# Antibody contacts with ribosomal protein bL25

A binder for this site must cover a β-sheet and adjoining loops where charged, polar and hydrophobic groups lie side by side. Burying carbon is generally favorable, but polar groups stripped of water need new partners. The target is the large ribosomal subunit protein bL25 from Vibrio cholerae serotype O1, and the binder is an antibody Fv.

Target sequence: MKFEAVLRTDLGKGASRRLRNTGYFPAIVYGGEAAPVSISLNHDDVMNQMDKPEFYEAIVLVIDGQEVKVKPQDVQRHAYKPKVEHMDFIRI

Starting Fv: VH: QITLKESGPTLVKPTQTLTLTCTVSGFSLTDYRVNWIRQPPGKALEWLGVIFILGGKRYNAAFMSRLTITKDNSKNQVVLTMNNMDPVDTATYYCARESGDNYSRSFGYWGQGTLVTVSS VL: DIQMTQSPSSLSASVGDRVTITCKASQDIYDNLAWYQQKPGKAPKLLIYDADNRDTGVPDRFSGSGYGTDFTFTISSLQPEDIATYFCQQYYHGLSTFGQGTKLEIK

Modelled complex:
Amino acid sequence: MKFEAVLRTDLGKGASRRLRNTGYFPAIVYGGEAAPVSISLNHDDVMNQMDKPEFYEAIVLVIDGQEVKVKPQDVQRHAYKPKVEHMDFIRI
Amino acid sequence: QITLKESGPTLVKPTQTLTLTCTVSGFSLTDYRVNWIRQPPGKALEWLGVIFILGGKRYNAAFMSRLTITKDNSKNQVVLTMNNMDPVDTATYYCARESGDNYSRSFGYWGQGTLVTVSS
Amino acid sequence: DIQMTQSPSSLSASVGDRVTITCKASQDIYDNLAWYQQKPGKAPKLLIYDADNRDTGVPDRFSGSGYGTDFTFTISSLQPEDIATYFCQQYYHGLSTFGQGTKLEIK
């Protein structure tokens, strides 16, 4: 499974809240030899796949047209709504 | 309500492997992150690492060559393993749950800690 | 790695005084900073999260401020029960670092 990702350049105060209000959520990609990158993902695109076991094994993120194979490491959910607030991915 | 409790040996010899278990109650390890922190007597707090909701881990770079954190969601246990213990590793070891309800990575709930002494 | 420089390392103040403790991050951590109180023989207690939010049940005399690299913790009117060591913690991007602590005594 594959998701389009957008590099984030606005990391200032309130940026994550503004991002979530547009139907996206912040995530970070780290591991391997490349530097960590901050991205955004379409919330509903990701959420619709998160009940599938293969989501937790390996996924492909497309970042600036480059395919990056990653594994989900962490998820932060809303306390009482079915929403993803943030995710961590490790390069594999 | 929400509790964390560290258990394991209180005395370890140099070069031995330390294994500590954090037993949690009042929340699920599928919903909250747990961290390990230590404090040498009279010194500052030192973050060791975290185990994430999906089983991912991050470690303090100073310890990552000898540190492993694992968990068993069904047993409500988070396990710290630290190889090649040295007298400088004498410290009180804490497990802590992150304050996920407020969306911060702060540590809202702490165990009481366990003192581990490393000596011959 | 993000270093946290906490100052002062110790201070002594009278009941009723305004107390200020600072933490400086080696890089921008935005508002990803917490403050803890630790009494002798006890685990740390969370006071402030995300730089300026009091945790549930924390008295109004405790406050935090700051953004980016420079952060301040204030006790507006020092009470006898505030004798403790105070720590800041950064938690930017899943790694954590503590300041070296500030021992607070009451004269």

Every structure and every verdict on binding here is computed rather than measured. HC and LC mark the antibody's heavy and light chains, each numbered sequentially. Each design is built on, and compared with, the parent sequence, meaning the best so far.

## The light chain's second loop

LC Asn53→Asp, in CDR-L2, ranks better and is carried forward. The asparagine has no steady partner, whereas the aspartate forms a salt bridge with target Lys13. The two side chains are nearly the same size, so charge is the likely cause.

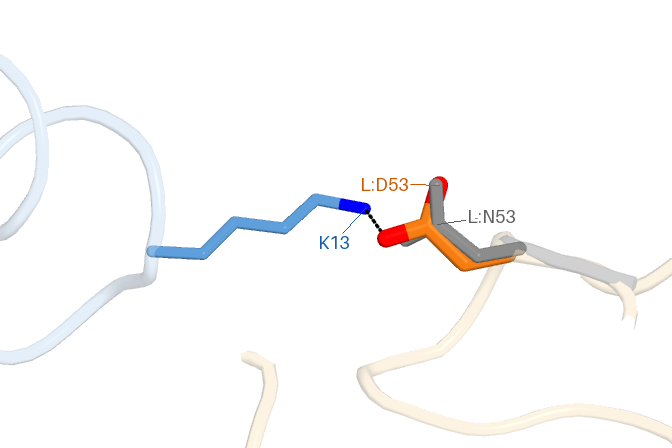
LC Asn53→Asp beside target Lys13, with the old side chain gray, the new one orange and the target blue. Throughout, dashed lines are the polar contacts of just the one model drawn; a bond that most other predictions lack is treated as absent in the text.

## The heavy chain over the sheet

Together, HC Arg58→Val in CDR-H2 and HC Tyr103→Phe in CDR-H3 score level with the parent sequence, which stays. Valine touches target Tyr30, as arginine does. Phenylalanine, lacking the hydroxyl, loses a hydrogen bond to target Glu85 but remains against it, and trades target Arg20 for Gln76.

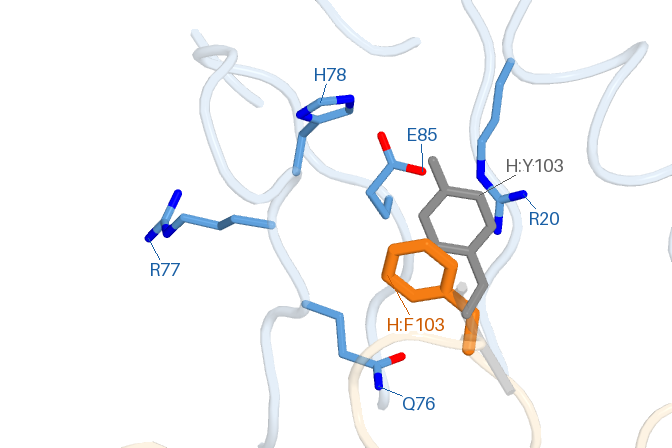
HC Tyr103→Phe near target Arg20, Gln76 and Glu85.

On its own, HC Tyr103→Phe also makes no appreciable difference and is dropped. The ring still meets target Glu85, without the hydrogen bond or the Arg20 contact. An exposed hydrogen bond may be worth little when water can replace it.

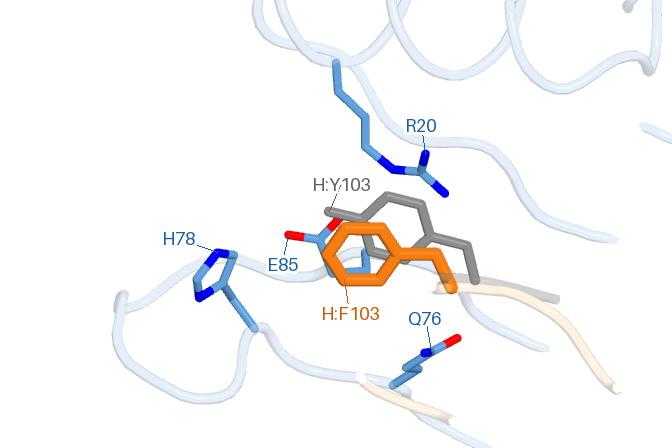
HC Tyr103→Phe with target Arg20, Gln76, His78 and Glu85.

HC Arg33→Lys, in CDR-H1, is expected to help slightly and is kept. Lysine preserves the salt bridge to target Asp74 but gives up arginine's packing against Asp74 and Gln76 and its hydrogen bond to Gln76. Meanwhile HC Arg105 gains a salt bridge to target Asp88 and a hydrogen bond to His86, so the small benefit may be indirect.

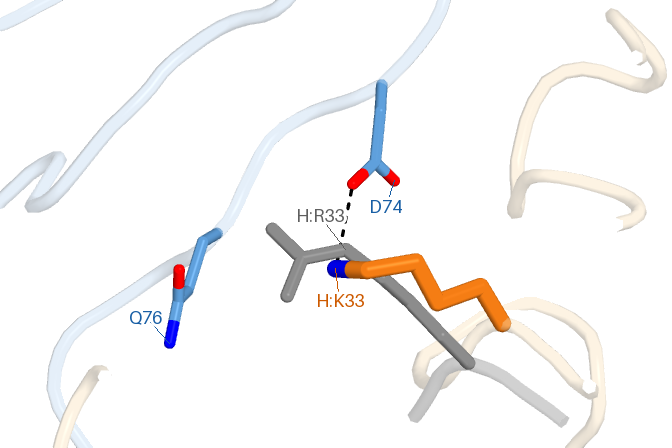
HC Arg33→Lys beside target Asp74 and Gln76.

## Strands and loops under both chains

The pair HC Ile53→Ser and LC His93→Leu is predicted to boost binding and enters the parent sequence. In CDR-H2, isoleucine's contact with target Val75 gives way to hydrogen bonds from serine's backbone and hydroxyl to target Asp74. In CDR-L3, leucine stays against target Pro36 but loses histidine's contact with Ile28 and hydrogen bond to Ser38. A hydroxyl suits a carboxylate neighbor, though neither substitution can be credited alone.

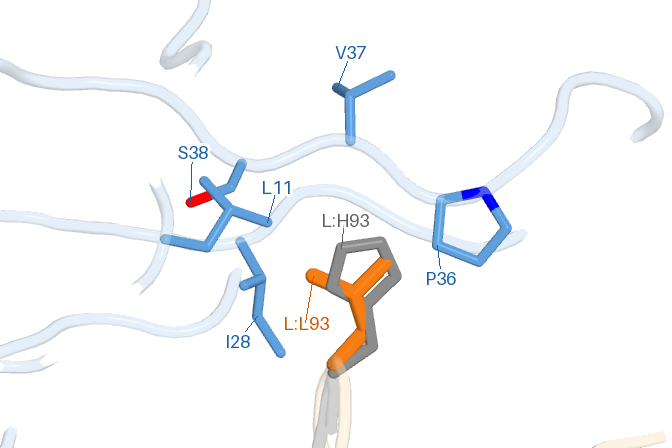
LC His93→Leu among target Ile28, Pro36 and Ser38.

In this background, HC Tyr103→Phe again leaves the ranking about the same and is not kept. The ring exchanges target Gln76 for Arg20 while holding on to Glu85, which suggests once more that the hydroxyl is dispensable.

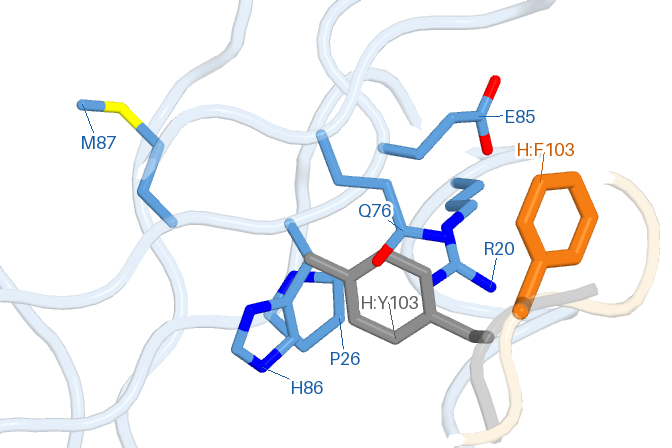
HC Tyr103→Phe amid target Arg20, Gln76 and Glu85.

A design combining HC Asn102→Thr, LC Tyr30→Arg and LC Gly94→Lys ranks far worse and is discarded. In the parent sequence, HC Asn102 has no steady contact, LC Tyr30 lies against target Asp10 and Leu11, and LC Gly94 grazes target Ile28. The new complex cannot be modelled reliably, so its contacts offer no explanation. Losing the aromatic ring or adding positive charge near the target's Lys13 loop might be responsible.

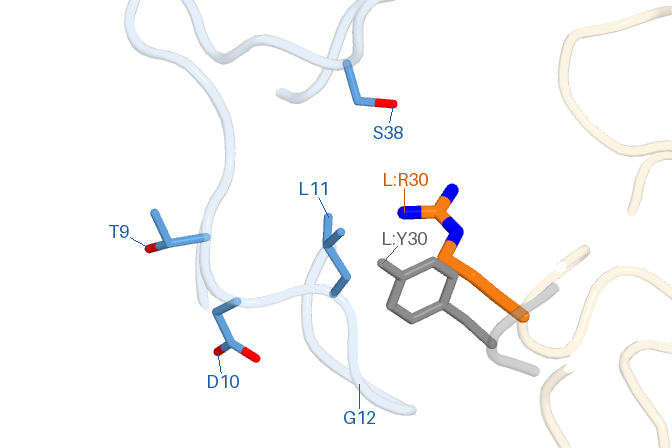
LC Tyr30→Arg near target Thr9, Asp10 and Leu11.

HC Ser53→Thr, HC Lys57→Ala and LC Tyr92→Leu are jointly predicted to stabilize the complex, and all are retained. Threonine keeps serine's bonds to target Asp74 and adds a hydrogen bond to the Val75 backbone. Alanine only brushes target Gln73, losing the bond made by lysine's backbone, while leucine takes over tyrosine's contact with target Leu11. Threonine's branch may help orient its hydroxyl, but its share of the gain is unknown.

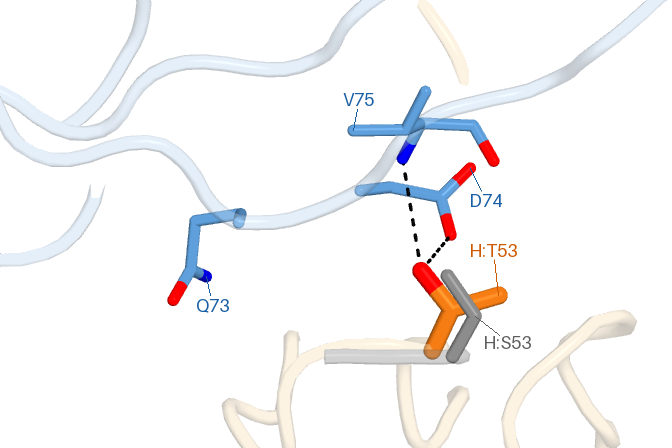
HC Ser53→Thr beside target Gln73, Asp74 and Val75.

## The rim of the interface

LC Asp55→Phe, in CDR-L2, ranks about even with the parent sequence and is set aside. Neither side chain makes lasting contact with the target, so the ring presumably has nothing to bury itself against.

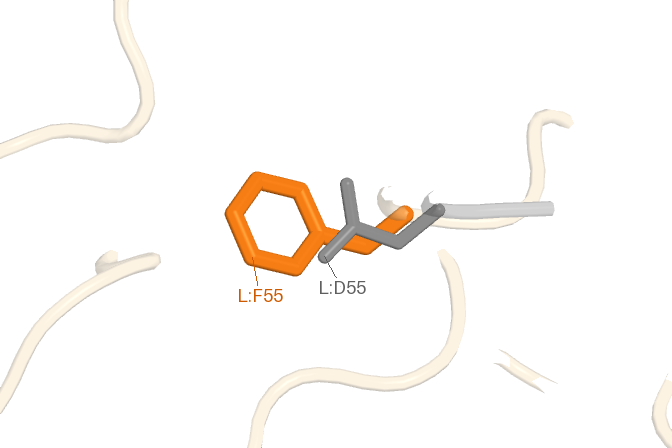
LC Asp55→Phe, with no target residue close enough to draw.

HC Asp101→Leu, in CDR-H3, is likewise neutral and is not adopted. Neither aspartate nor leucine has a steady target partner. Belonging to a binding loop does not by itself put a residue in the interface.

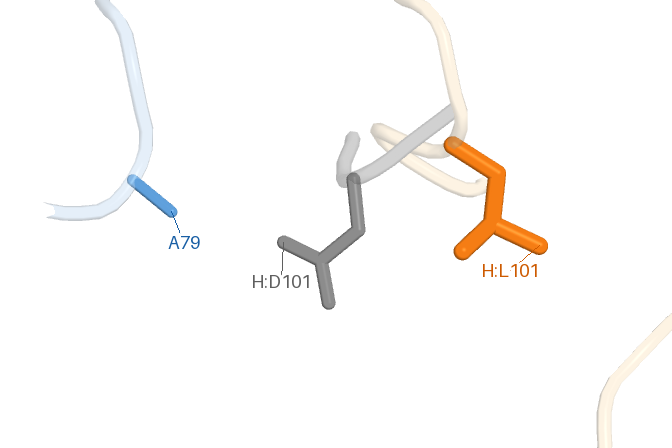
HC Asp101→Leu with target Ala79.

## The sheet around target Tyr30 and Asp74

With HC Arg58→Leu, predicted binding is essentially unchanged, and the parent sequence stands. Leucine rests against target Tyr30 just as arginine does, suggesting that this contact needs no positive charge.

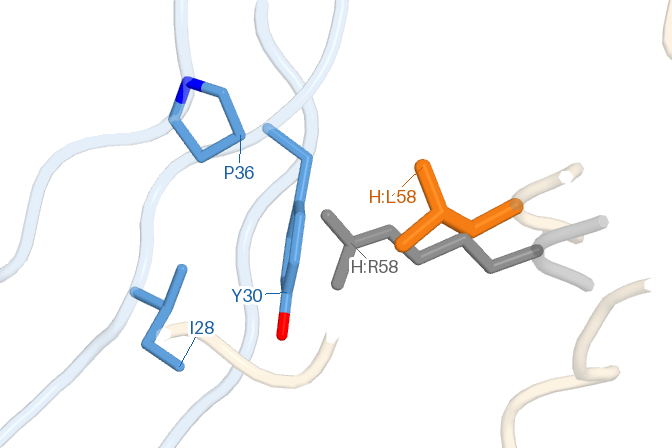
HC Arg58→Leu near target Ile28, Tyr30 and Pro36.

HC Arg58→Val scores above the parent sequence and is carried forward. Valine keeps the contact with target Tyr30 and also meets Ile90, which neither arginine nor leucine does. Its compact, branched shape may fit this hydrophobic patch. The same substitution gives no gain in the earlier pairing with HC Tyr103→Phe, where valine misses Ile90, so the benefit appears to depend on context.

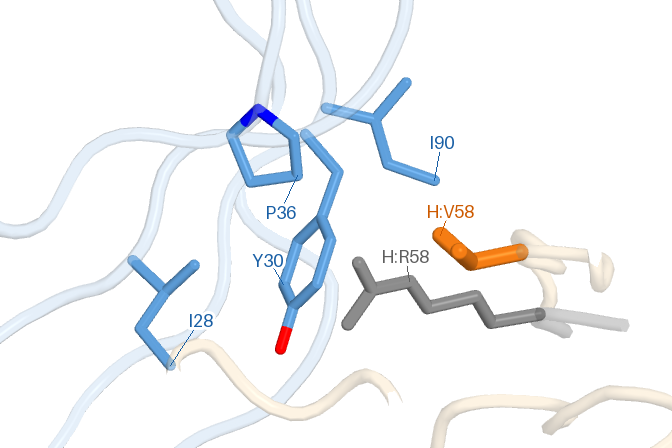
HC Arg58→Val with target Tyr30 and Ile90.

Combining HC Lys33→Arg with HC Tyr103→Phe is expected to hurt, and neither is kept. Arginine retains lysine's salt bridges to target Asp74 and Asp88 and adds a hydrogen bond to Gln76. Phenylalanine touches target Gln76 as well as Glu85. However, HC Thr53 loses its backbone bond to target Asp74, and HC Val58 parts from target Ile90. The earlier single substitutions point toward arginine as the cause, though in other backgrounds.

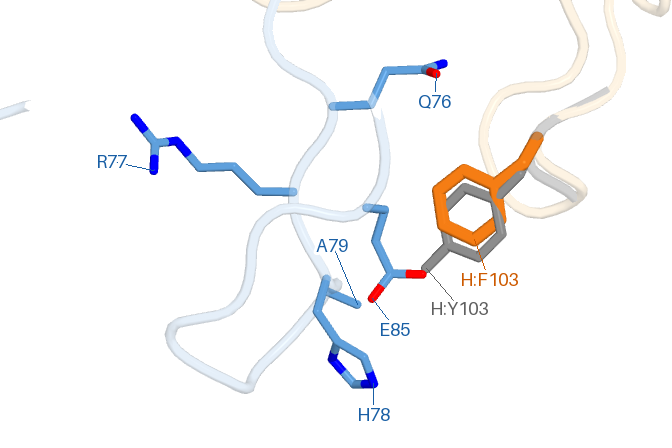
HC Tyr103→Phe beside target Gln76, His78 and Glu85.

HC Gly56→Thr, in CDR-H2, is predicted to destabilize the complex, so glycine stays. Threonine keeps the backbone bond to target Gln73, adds a side-chain bond to it, and presses against Gln73 and Ile90. Yet HC Thr53 loses its hydrogen bonds to target Asp74, and HC Phe52 leaves target Ile90. A side chain here probably shifts the loop, costing its neighbors more than it contributes.

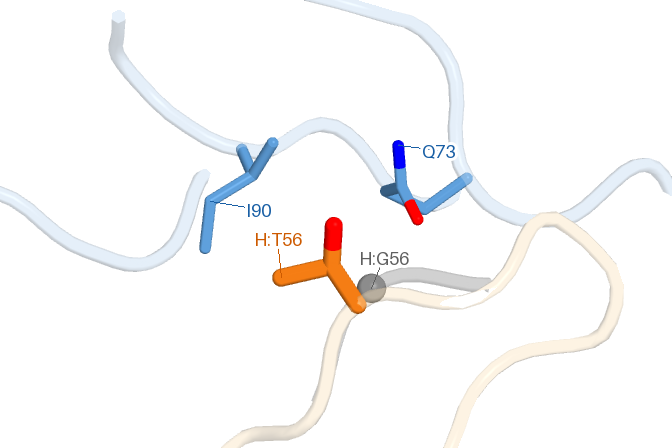
HC Gly56→Thr near target Gln73 and Ile90.

## CDR-L3 and CDR-H3

HC Tyr103→Asn with LC Leu93→Phe scores below the parent sequence and is dropped. Asparagine replaces ring packing at target Glu85 with hydrogen bonds to Gln76 and Glu85. Phenylalanine covers target Leu11, Pro36, Val37 and Ser38, as leucine does, and its backbone bonds to target Tyr30. Elsewhere, HC Arg105 loses its hydrogen bond to that tyrosine. The contacts do not settle which substitution is responsible.

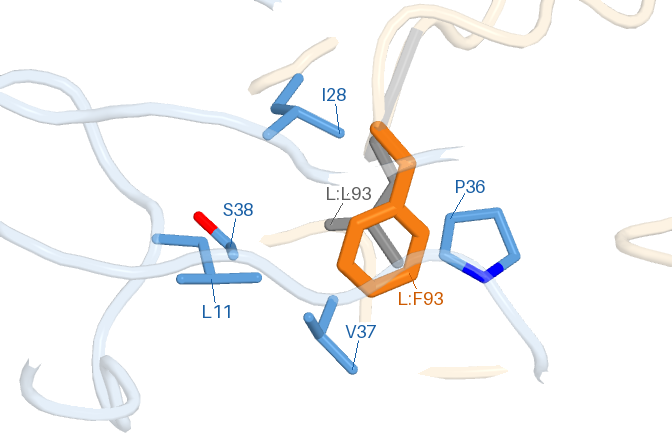
LC Leu93→Phe among target Leu11, Pro36, Val37 and Ser38.

LC Leu95→Tyr has little effect on the ranking, and leucine remains. Tyrosine keeps the contact with target Pro36 and extends to target Tyr30, but the added contact brings no predicted benefit.

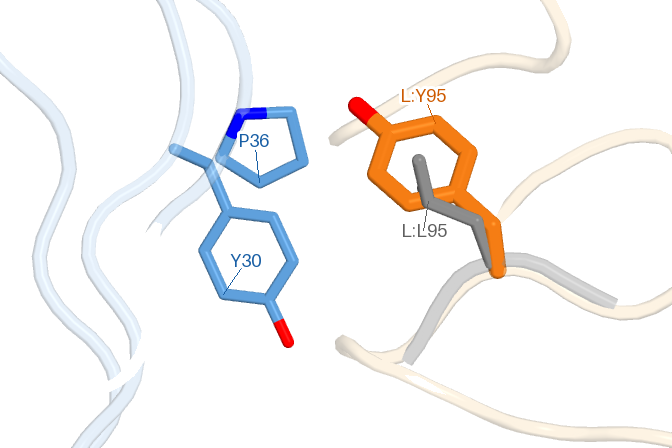
LC Leu95→Tyr beside target Tyr30 and Pro36.

LC Leu93→Trp is predicted to diminish binding and is rejected. Tryptophan touches only target Leu11, giving up Pro36, Val37 and Ser38, and HC Lys33 loses its salt bridge to target Asp74. The indole is probably too bulky to sit where leucine does.

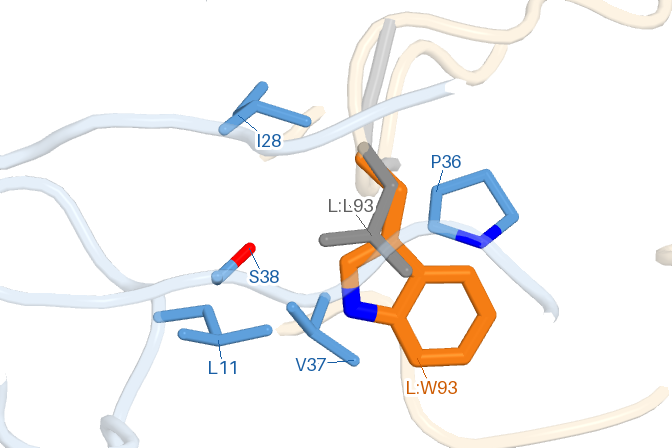
LC Leu93→Trp with target Leu11, Pro36, Val37 and Ser38.

The combination of HC Arg105→Lys, LC Leu93→Met and LC Leu95→Tyr ranks worse and is not retained. Lysine lies against target Ile28, without arginine's hydrogen bond to target Tyr30 or salt bridge to Asp88. Methionine holds target Leu11 and Ser38 but releases Pro36 and Val37, while tyrosine again spans target Tyr30 and Pro36. Since LC Leu95→Tyr is neutral alone, suspicion falls on the other substitutions, whose effects cannot be separated.

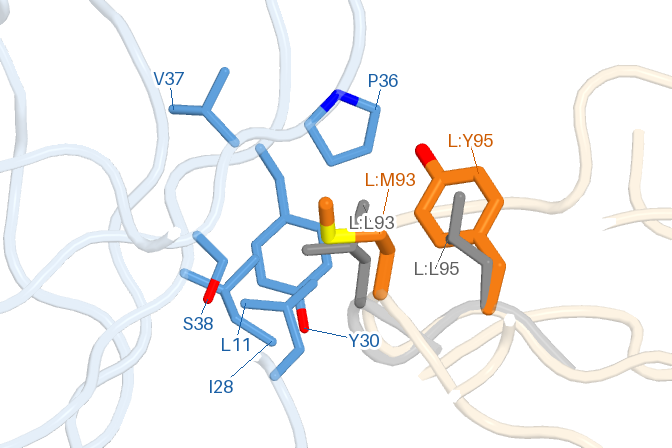
LC Leu93→Met and Leu95→Tyr near target Leu11, Tyr30, Pro36 and Ser38.

## The whole interface

The best design ranks far better than the start, and its interface is predicted with confidence. It carries HC Arg33→Lys, Ile53→Thr, Lys57→Ala and Arg58→Val, with LC Asn53→Asp, Tyr92→Leu and His93→Leu.

Final Fv: VH: QITLKESGPTLVKPTQTLTLTCTVSGFSLTDYKVNWIRQPPGKALEWLGVIFTLGGAVYNAAFMSRLTITKDNSKNQVVLTMNNMDPVDTATYYCARESGDNYSRSFGYWGQGTLVTVSS VL: DIQMTQSPSSLSASVGDRVTITCKASQDIYDNLAWYQQKPGKAPKLLIYDADDRDTGVPDRFSGSGYGTDFTFTISSLQPEDIATYFCQQYLLGLSTFGQGTKLEIK

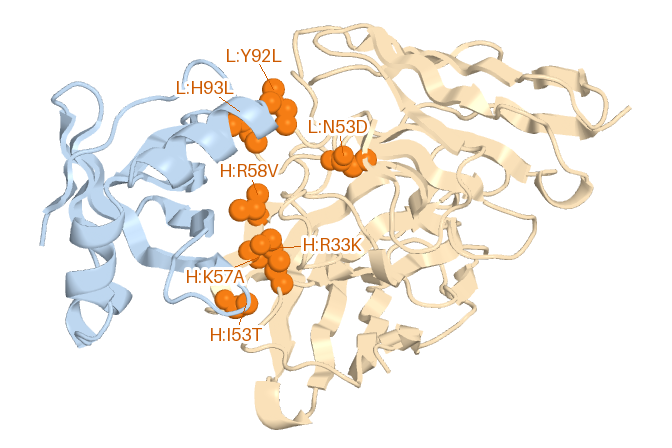
The final complex, with the target pale blue, the binder pale orange and side chains that differ from the start as orange spheres.

The predictions favor matching charge locally: aspartate at LC 53 joins LC Asp52 opposite target Lys13, while HC Lys33 meets target Asp74 and Asp88, and HC Arg105 also pairs with Asp88. Along the target strand from Gln73 to Val75, they favor designs with a small hydroxyl-bearing residue at HC 53, flanked by hydrophobic HC Phe52 and Leu54, and glycine at HC 56.

Hydrophobic contacts appear best served by moderate size, with valine at HC 58 against target Tyr30 and Ile90, and leucine at LC 93 between target Leu11 and Pro36. HC 103 accepts either tyrosine or phenylalanine, and LC 95 either leucine or tyrosine.

The predictions argue against threonine at HC 56 and tryptophan at LC 93, and find nothing to gain from the hydrophobic residues tried at LC 55 and HC 101. Less certainly, because the evidence comes from combined substitutions, they also favor leaving LC Tyr30, LC Gly94 and HC Arg105 in place.